# Side-chain substitutions in an antibody Fv modelled against a Saccharopolyspora protein

The target was a homeodomain-like domain-containing protein from Saccharopolyspora.

Target sequence: MTERPDARPVTDRVRYRACLLGEQPAEVLDQADRERLVLALHALGWTDEQIAAHTRMTSYTTARIRARIGLAPRRPKARTT

Starting Fv, numbered sequentially along each chain: VH: QVQLKESGPGLVAPSQSLSITCTVSGFSLTLFDVNWVRQPPGKGLEWLGMIEDKGNTYYNSALKSRLSISKDNSKSQVFLKMNSLHTDDTARYYCARSVVGALNYWGQGTTLTVSS VL: DIQMTQSPASLSASVGETVTITCRASGNIDDEFAWYQQKQGKSPQLLVYYAKFLQDGVPSRFSGSGSGTQYSLKINSLQPEDFGSYYCQHGDNSPYTFGGGTKLEIK

The predicted pose of the binder on its target:
Amino acid sequence: MTERPDARPVTDRVRYRACLLGEQPAEVLDQADRERLVLALHALGWTDEQIAAHTRMTSYTTARIRARIGLAPRRPKARTT
Amino acid sequence: QVQLKESGPGLVAPSQSLSITCTVSGFSLTLFDVNWVRQPPGKGLEWLGMIEDKGNTYYNSALKSRLSISKDNSKSQVFLKMNSLHTDDTARYYCARSVVGALNYWGQGTTLTVSS
Amino acid sequence: DIQMTQSPASLSASVGETVTITCRASGNIDDEFAWYQQKQGKSPQLLVYYAKFLQDGVPSRFSGSGSGTQYSLKINSLQPEDFGSYYCQHGDNSPYTFGGGTKLEIK
């Protein structure tokens, strides 16, 4: 039995996971989960552009969320794709 | 830049208690989870526990009766306390930040030796 | 608690070879799965998160795969800097657990 409580409904966890994997657009998430997603991807080194492409948000929306939660933008790397 | 640094007593006698401090920089403890992991000499990694951004704690089931994790968000410090030390608690102790269940930044670790 | 069974425990290989390390979870972990490299005397470093994404700075010769209960790390064209220990870890639910490790040695 896990000790980590997960108070979110199962369908919310499935949606969050699908968005993290890039399988669904972030619009299926509520605002709190979109912020958690942006936080997680930023913490893993993703730029606003990379997050936007993966989650199918605009770079503007991604940057606005990142700024609201207090995170500095990441510098774009030399072309990775 | 994200950094974590462990500070502990180095040498402790059996039956006493361990206190190790993890001092973090480059991120807020109100946004990220911090984990404790140990590694006995020549052996593998053992997860000890974590404290979440909101303050909830979770522990290794085999050790939970002896462990306590707390933090001070304003000082950017996370604390590990372990009671009733045995010699087999001798290990290098790490703190690490986690994201999506992965420990993406680790401290250098601090060695604890439990010896008479 | 979910246990991670990592194999092999030890592996000898030559520079330029391709190796695969596997982990089996005792229960479904929904791809919250990571691989770590630890060089002698150093802290572990994240290689792969969420089963298949490479941590920033990890060479593309590393790849992770798997789902459900079975996961693999593949290292193509081994380089001298790849020798060391490798650990798998699940992070789906607490407690997190590590596999027993694989020591990758130069042949």

All structures and effects described here were computed, not measured.

## Trial 1

The main finding for heavy-chain Y59→V / light-chain D31→E was that it left the predicted interaction essentially unchanged. Heavy-chain position 59 made no steady contact in either form. The longer light-chain E31 gave up a salt bridge with target R17 and only grazed target L21, suggesting that the bridge was dispensable. The starting design remained the current lead.

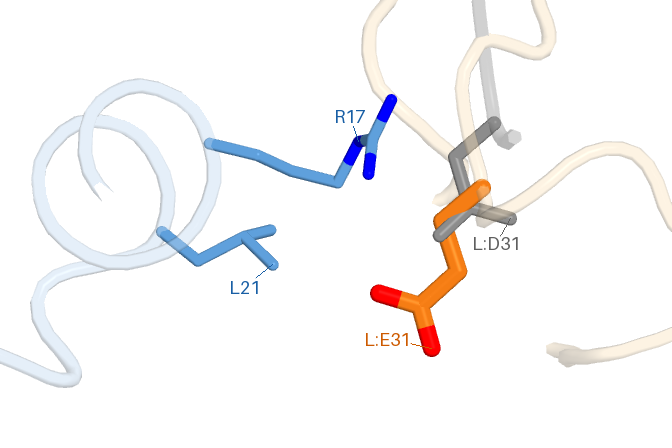
Light-chain D31→E beside target R17 and L21, with the old side chain gray, the new one orange and target residues blue. Each close-up shows one of several predicted models, with close polar atoms joined by dashes; the discussion ignores those that don't recur across predictions.

## Trial 2

Light-chain D30→N / N93→Y left the Fv an equally good predicted binder. N30 still lay against target R17 and added a backbone hydrogen bond to it. Y93 traded a glancing contact with target R4 for packing on T2, while light-chain Y96 reached target P5. These additions brought no clear benefit and were not retained.

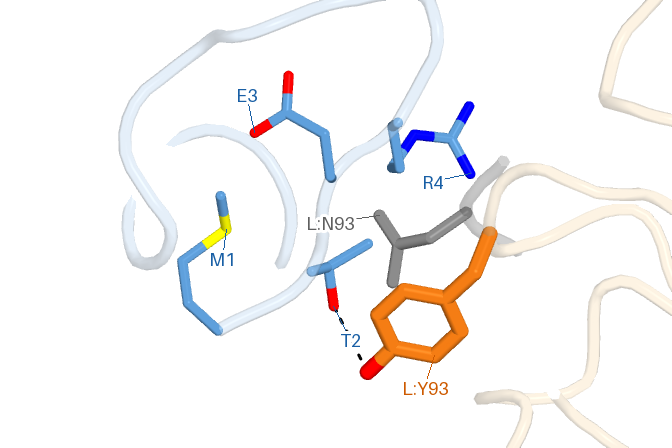
Light-chain N93→Y with target M1, T2, E3 and R4.

## Trial 3

Relative to the current lead, heavy-chain F32→I / light-chain D30→W / Y49→D made the predicted interaction far weaker. No reliable complex emerged. Heavy-chain F32 had covered target L39 and A43, and light-chain D30 had rested on target R17. Light-chain Y49, a framework residue, had packed against target L44 and hydrogen-bonded to W46. Losing two aromatic rings from hydrophobic contacts was a plausible cause.

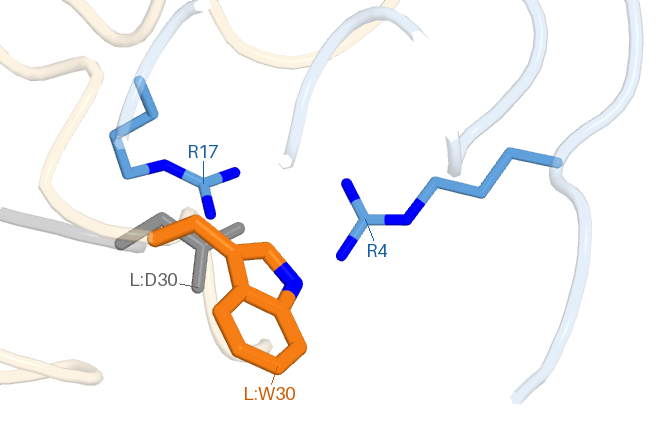
Light-chain D30→W with target R4 and R17.

## Trial 4

With heavy-chain Y59→N / light-chain D56→R, the Fv was predicted to bind much like the current lead, which was kept. Heavy-chain position 59 again made no steady contact. Reversing the charge at light-chain 56 in CDR-L2 replaced a salt bridge to target K77 with faint contacts to L44, G45, R75 and K77, implying that this bridge also contributed little.

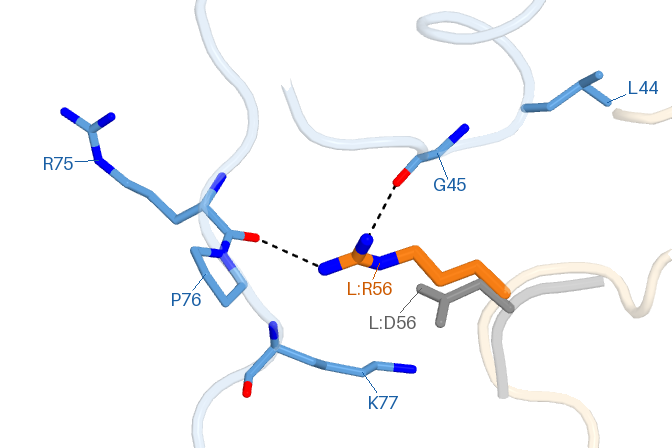
Light-chain D56→R with target L44, G45, R75 and K77.

## Trial 5

In terms of predicted binding, heavy-chain D33→W / light-chain D56→Y / G91→Y was inferior to the current lead. Heavy-chain W33 gained packing on target P5 and D6. Light-chain Y56 lay against target K77 without the salt bridge, and Y91 found no steady partner. In CDR-H3, V99 lost target L44 and gained L39, while V100 exchanged target L20 for A40. The added bulk may have displaced this loop.

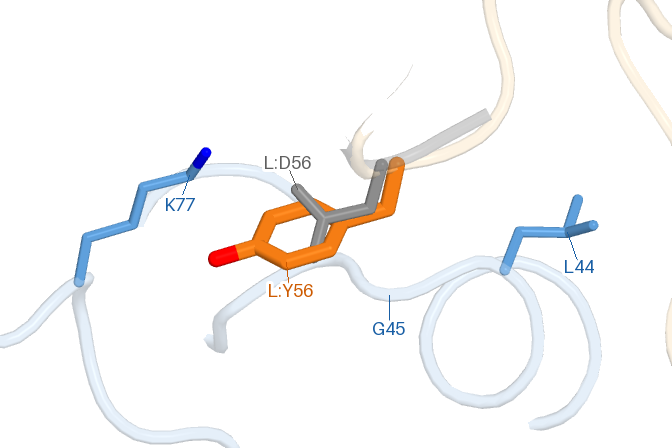
Light-chain D56→Y with target L44, G45 and K77.

## Trial 6

The notable point about heavy-chain R97→W / N104→I / light-chain N93→T was that it weakened the predicted interaction. Heavy-chain R97 and N104 had both hydrogen-bonded to the backbone of target A43. Their replacements packed there instead, while light-chain T93 only brushed target R4 and P5. The pose shifted, separating heavy-chain F32 from target L39 and A43, and V99 from A43. New contacts with target R17, R36 and L71 apparently did not compensate.

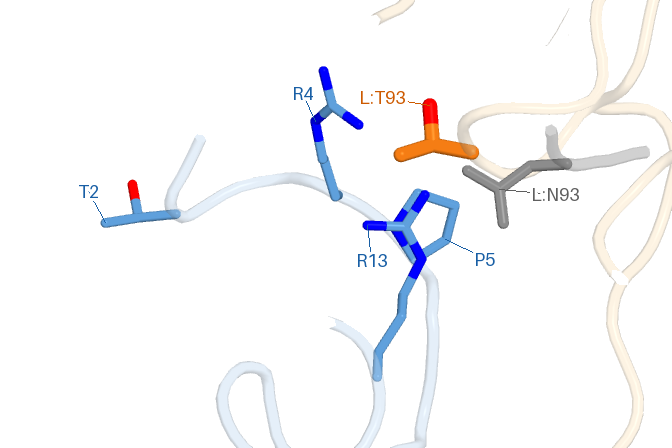
Light-chain N93→T with target T2, R4, P5 and R13.

## Trial 7

Heavy-chain Y58→D / light-chain K52→R / N93→D left predicted binding about as strong as before and was not adopted. Light-chain D93 formed salt bridges with target R4 and R13, while R52, like the lysine, scarcely reached target L21. Heavy-chain position 58 lost its packing on target P5, and light-chain F53 lost target L21. Gains and losses may have cancelled.

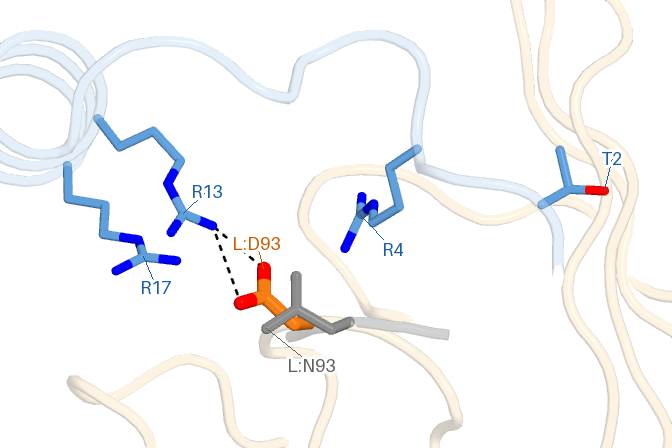
Light-chain N93→D with target T2, R4, R13 and R17.

## Trial 8

Compared with the current lead, heavy-chain F32→W / Y58→F / light-chain Y50→S greatly weakened the predicted interaction. No dependable pose was found. Serine was probably too small to replace light-chain Y50 across target R17, L20 and L21. Heavy-chain W32 may also have crowded target L39 and A43, while F58 removed a hydroxyl from the ring contacting target P5.

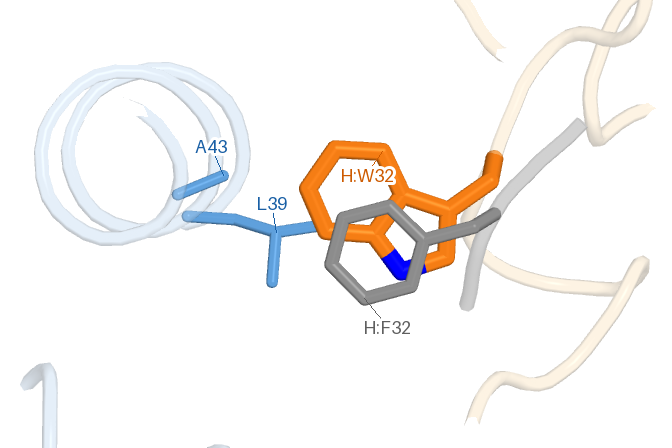
Heavy-chain F32→W with target L39 and A43.

## Trial 9

With light-chain D31→L / Y96→W, the Fv was predicted to bind more tightly, and this design became the current lead. In CDR-L1, L31 gave up the salt bridge with target R17 and packed against L21, a hydrophobic match that glutamate had not offered. W96 lightly touched target R4, and light-chain D56 added packing on target K77. The leucine pairing was a likely contributor, although it was not tested alone.

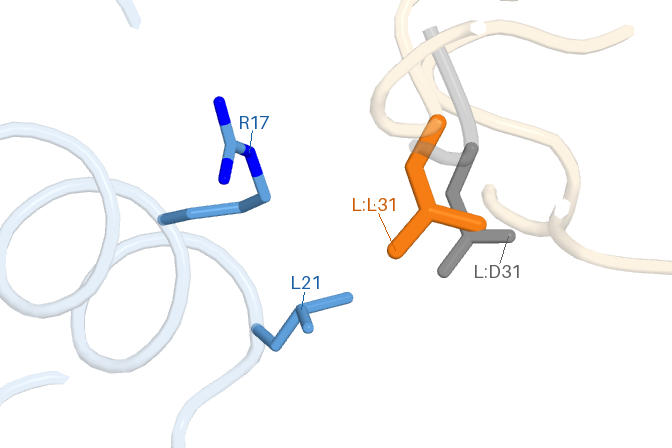
Light-chain D31→L with target R17 and L21.

## Trial 10

For predicted binding, heavy-chain Y58→D / light-chain F53→L / N93→D was far inferior to the current lead. None of the new residues held a steady contact. Heavy-chain Y58 had covered target E3, R4 and P5, and light-chain F53 had packed on target L21 and H54. Both aspartates had been tolerated in trial 7, which cast suspicion on F53→L, although the background had since changed.

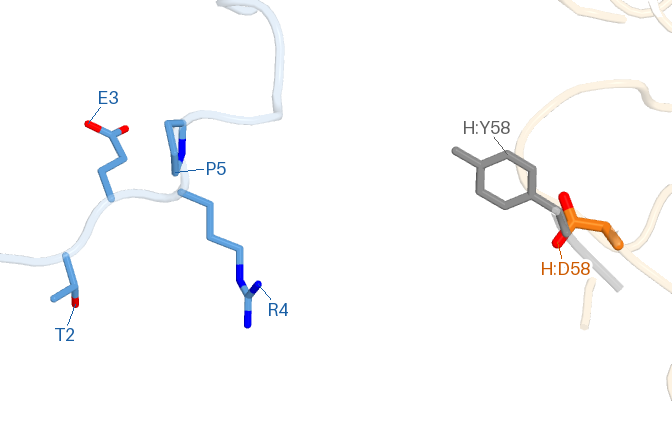
Heavy-chain Y58→D with target T2, E3, R4 and P5.

## Trial 11

The main finding for light-chain Y49→G / P95→F was that it severely weakened the predicted interaction. The complex could not be modelled reliably. Glycine removed both the ring against target L44 and the hydrogen bond to W46. P95 had made no steady contact, but replacing a proline could have altered the shape of CDR-L3.

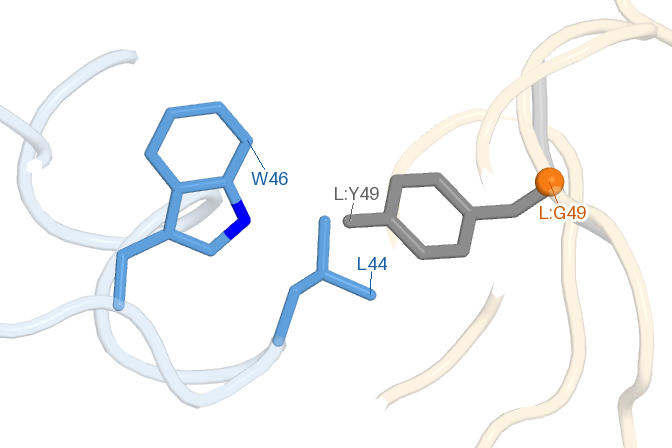
Light-chain Y49→G, overlaid on the earlier design's pose, with target L44 and W46.

## Trial 12

Heavy-chain V100→L / light-chain Q55→A / D92→Y left the Fv a stronger predicted binder and became the current lead. Heavy-chain L100 kept target L20 and also reached A40 and L44, apparently filling more of this hydrophobic surface. Light-chain Y92 gained a backbone hydrogen bond to target R4, while A55 lost only a marginal contact with L44. Heavy-chain N104 and light-chain F53 added packing on target L44 and W46, respectively.

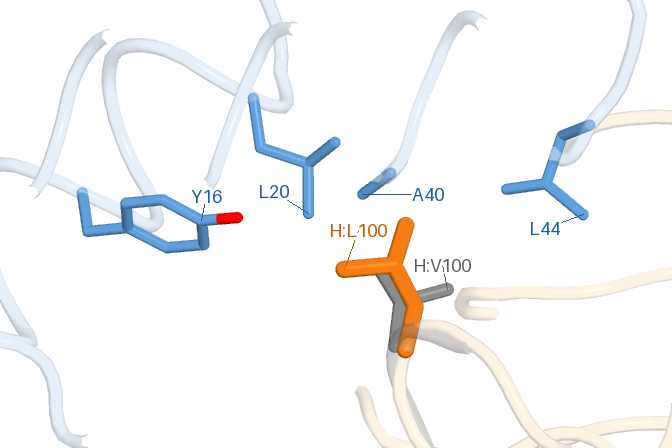
Heavy-chain V100→L with target Y16, L20, A40 and L44.

## Trial 13

Relative to the current lead, heavy-chain D53→K / N104→D / light-chain G91→S made the predicted interaction stronger, and all three substitutions were carried forward. Heavy-chain position 53 exchanged a faint contact with target R8 for one with L39. Heavy-chain D104 lost the hydrogen bond to target A43 and the packing on L44, and light-chain S91 made no steady contact. The contacts did not explain the gain.

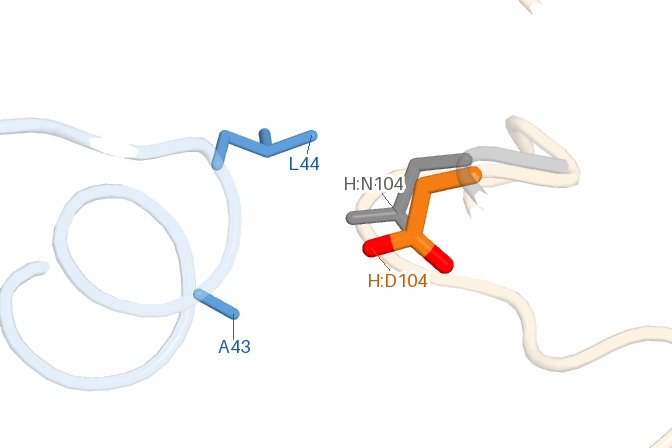
Heavy-chain N104→D with target A43 and L44.

## Trial 14

With heavy-chain V99→T / L100→W / light-chain F53→M, the Fv was predicted to bind far more loosely. No credible pose remained. Threonine introduced a hydroxyl where heavy-chain V99 had met target A40, A43 and L44. Tryptophan may have overfilled the space among target Y16, L20, A40 and L44, and methionine removed the light-chain ring from target L21, W46 and H54.

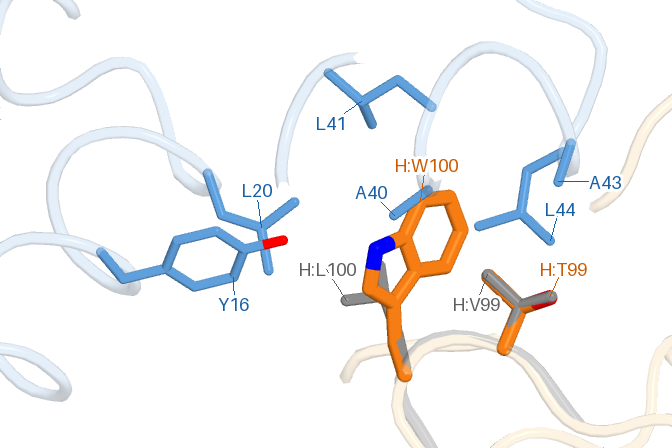
Heavy-chain V99→T / L100→W, overlaid on the earlier design's pose, with target Y16, L20, A40, A43 and L44.

## Trial 15

In terms of predicted binding, heavy-chain Y58→Q / light-chain Y49→F / F53→I fell far below the current lead. The Fv had no well-defined placement. Light-chain F49 lacked the hydroxyl for hydrogen bonding to target W46, and I53 lacked the flat ring that had packed against it. Heavy-chain Q58 removed another ring from target E3, R4 and P5. Any of these losses could have contributed.

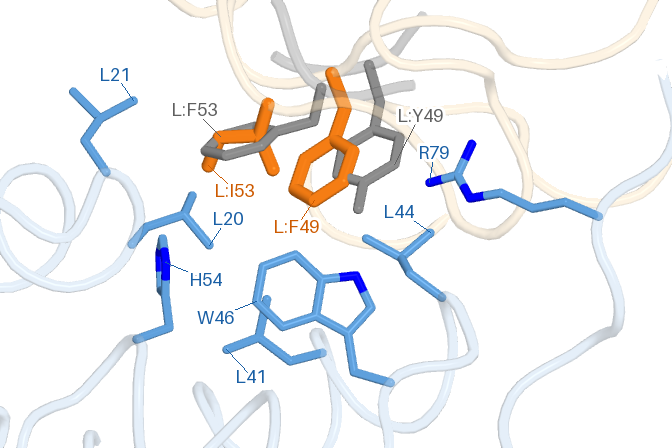
Light-chain Y49→F / F53→I with target L20, L21, L44, W46 and H54.

## Trial 16

The notable point about heavy-chain R97→Y / light-chain F53→A was that it sharply weakened the predicted interaction. Again, no reliable complex emerged. Heavy-chain R97 had by then only grazed target A43, so stripping the light-chain ring from target L21, W46 and H54 seemed the likelier cause. Disruption of CDR-H3 by tyrosine could not be excluded.

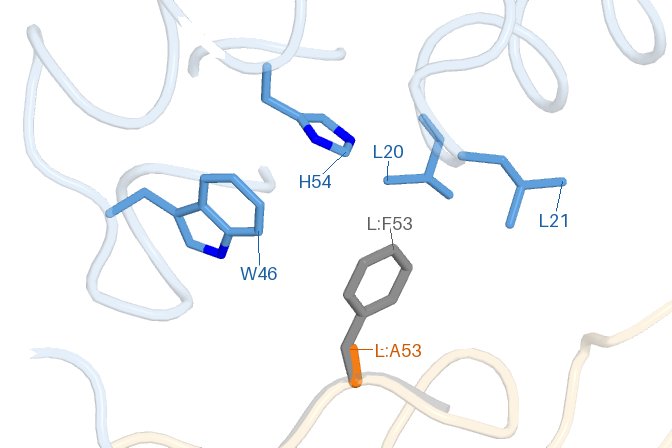
Light-chain F53→A, overlaid on the earlier design's pose, with target L20, L21, W46 and H54.

## Trial 17

Heavy-chain V99→K / light-chain L54→S / Y92→W left the Fv a much weaker predicted binder. Its position on the target was unresolved. Lysine probably fitted poorly against the nonpolar target A40, A43 and L44. Light-chain L54 had made no steady contact, and Y92 had formed a backbone hydrogen bond to target R4, so their replacements may have acted through loop shape.

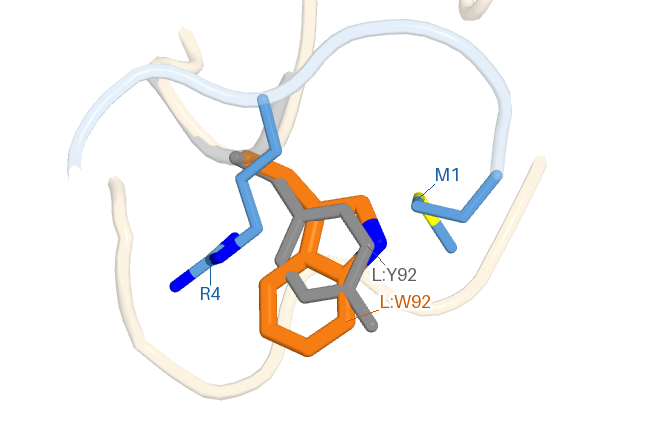
Light-chain Y92→W, overlaid on the earlier design's pose, with target M1 and R4.

## Trial 18

Compared with the current lead, heavy-chain K53→A / light-chain Y49→W made the predicted interaction weaker. Heavy-chain A53 lost a slight contact with target L39. Light-chain W49 packed broadly on target L20, L41, L44 and W46, but the hydrogen bond to W46 disappeared and heavy-chain L100 lost target L44. The larger ring may have competed with its neighbour for the same surface.

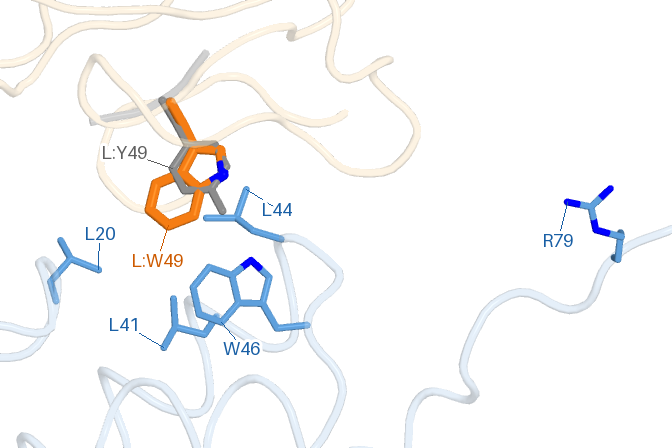
Light-chain Y49→W with target L20, L41, L44, W46 and R79.

## The final design and the target's preferences

The best design came from trial 13 and was predicted to bind far better than the starting Fv. It carried heavy-chain D53→K / V100→L / N104→D and light-chain D31→L / Q55→A / G91→S / D92→Y / Y96→W.

Final sequence: VH: QVQLKESGPGLVAPSQSLSITCTVSGFSLTLFDVNWVRQPPGKGLEWLGMIEKKGNTYYNSALKSRLSISKDNSKSQVFLKMNSLHTDDTARYYCARSVLGALDYWGQGTTLTVSS VL: DIQMTQSPASLSASVGETVTITCRASGNIDLEFAWYQQKQGKSPQLLVYYAKFLADGVPSRFSGSGSGTQYSLKINSLQPEDFGSYYCQHSYNSPWTFGGGTKLEIK

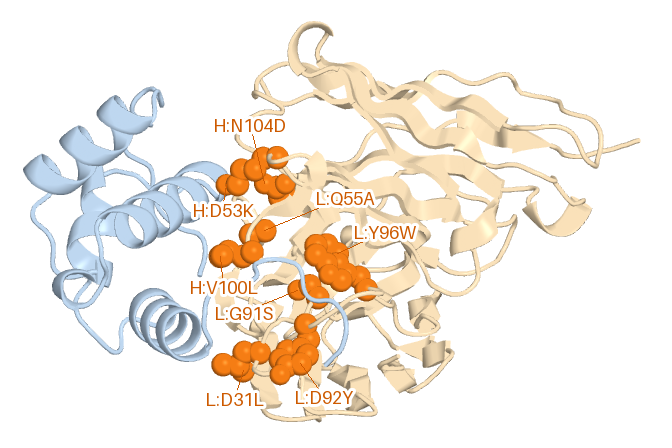
The final complex, with the target pale blue, the binder pale orange and side chains differing from the start as orange spheres.

The predictions favored hydrophobic coverage of the helical target surface formed by Y16, L20, L21, L39, A40, A43 and L44. Heavy-chain V99 and L100 supplied compact aliphatic side chains, and light-chain L31 extended the coverage over target L21. Aromatic rings completed it: heavy-chain F32 on target L39 and A43, light-chain Y50 on R17, L20 and L21, and light-chain F53 on L21, W46 and H54. Light-chain position 49 appeared to need tyrosine, combining packing on target L44 with a hydrogen bond to W46. Every design that replaced one of these four rings fared worse, although always alongside other substitutions.

The target's N-terminal loop was held by heavy-chain M50, E52 and Y58 and light-chain E32, Y92 and S94, through packing, backbone hydrogen bonds and a salt bridge to R4. Individual salt bridges to target R17 and K77 seemed expendable. Overall, the predictions argued against replacing the four rings, placing polar side chains at heavy-chain 99, or enlarging heavy-chain 100 to tryptophan.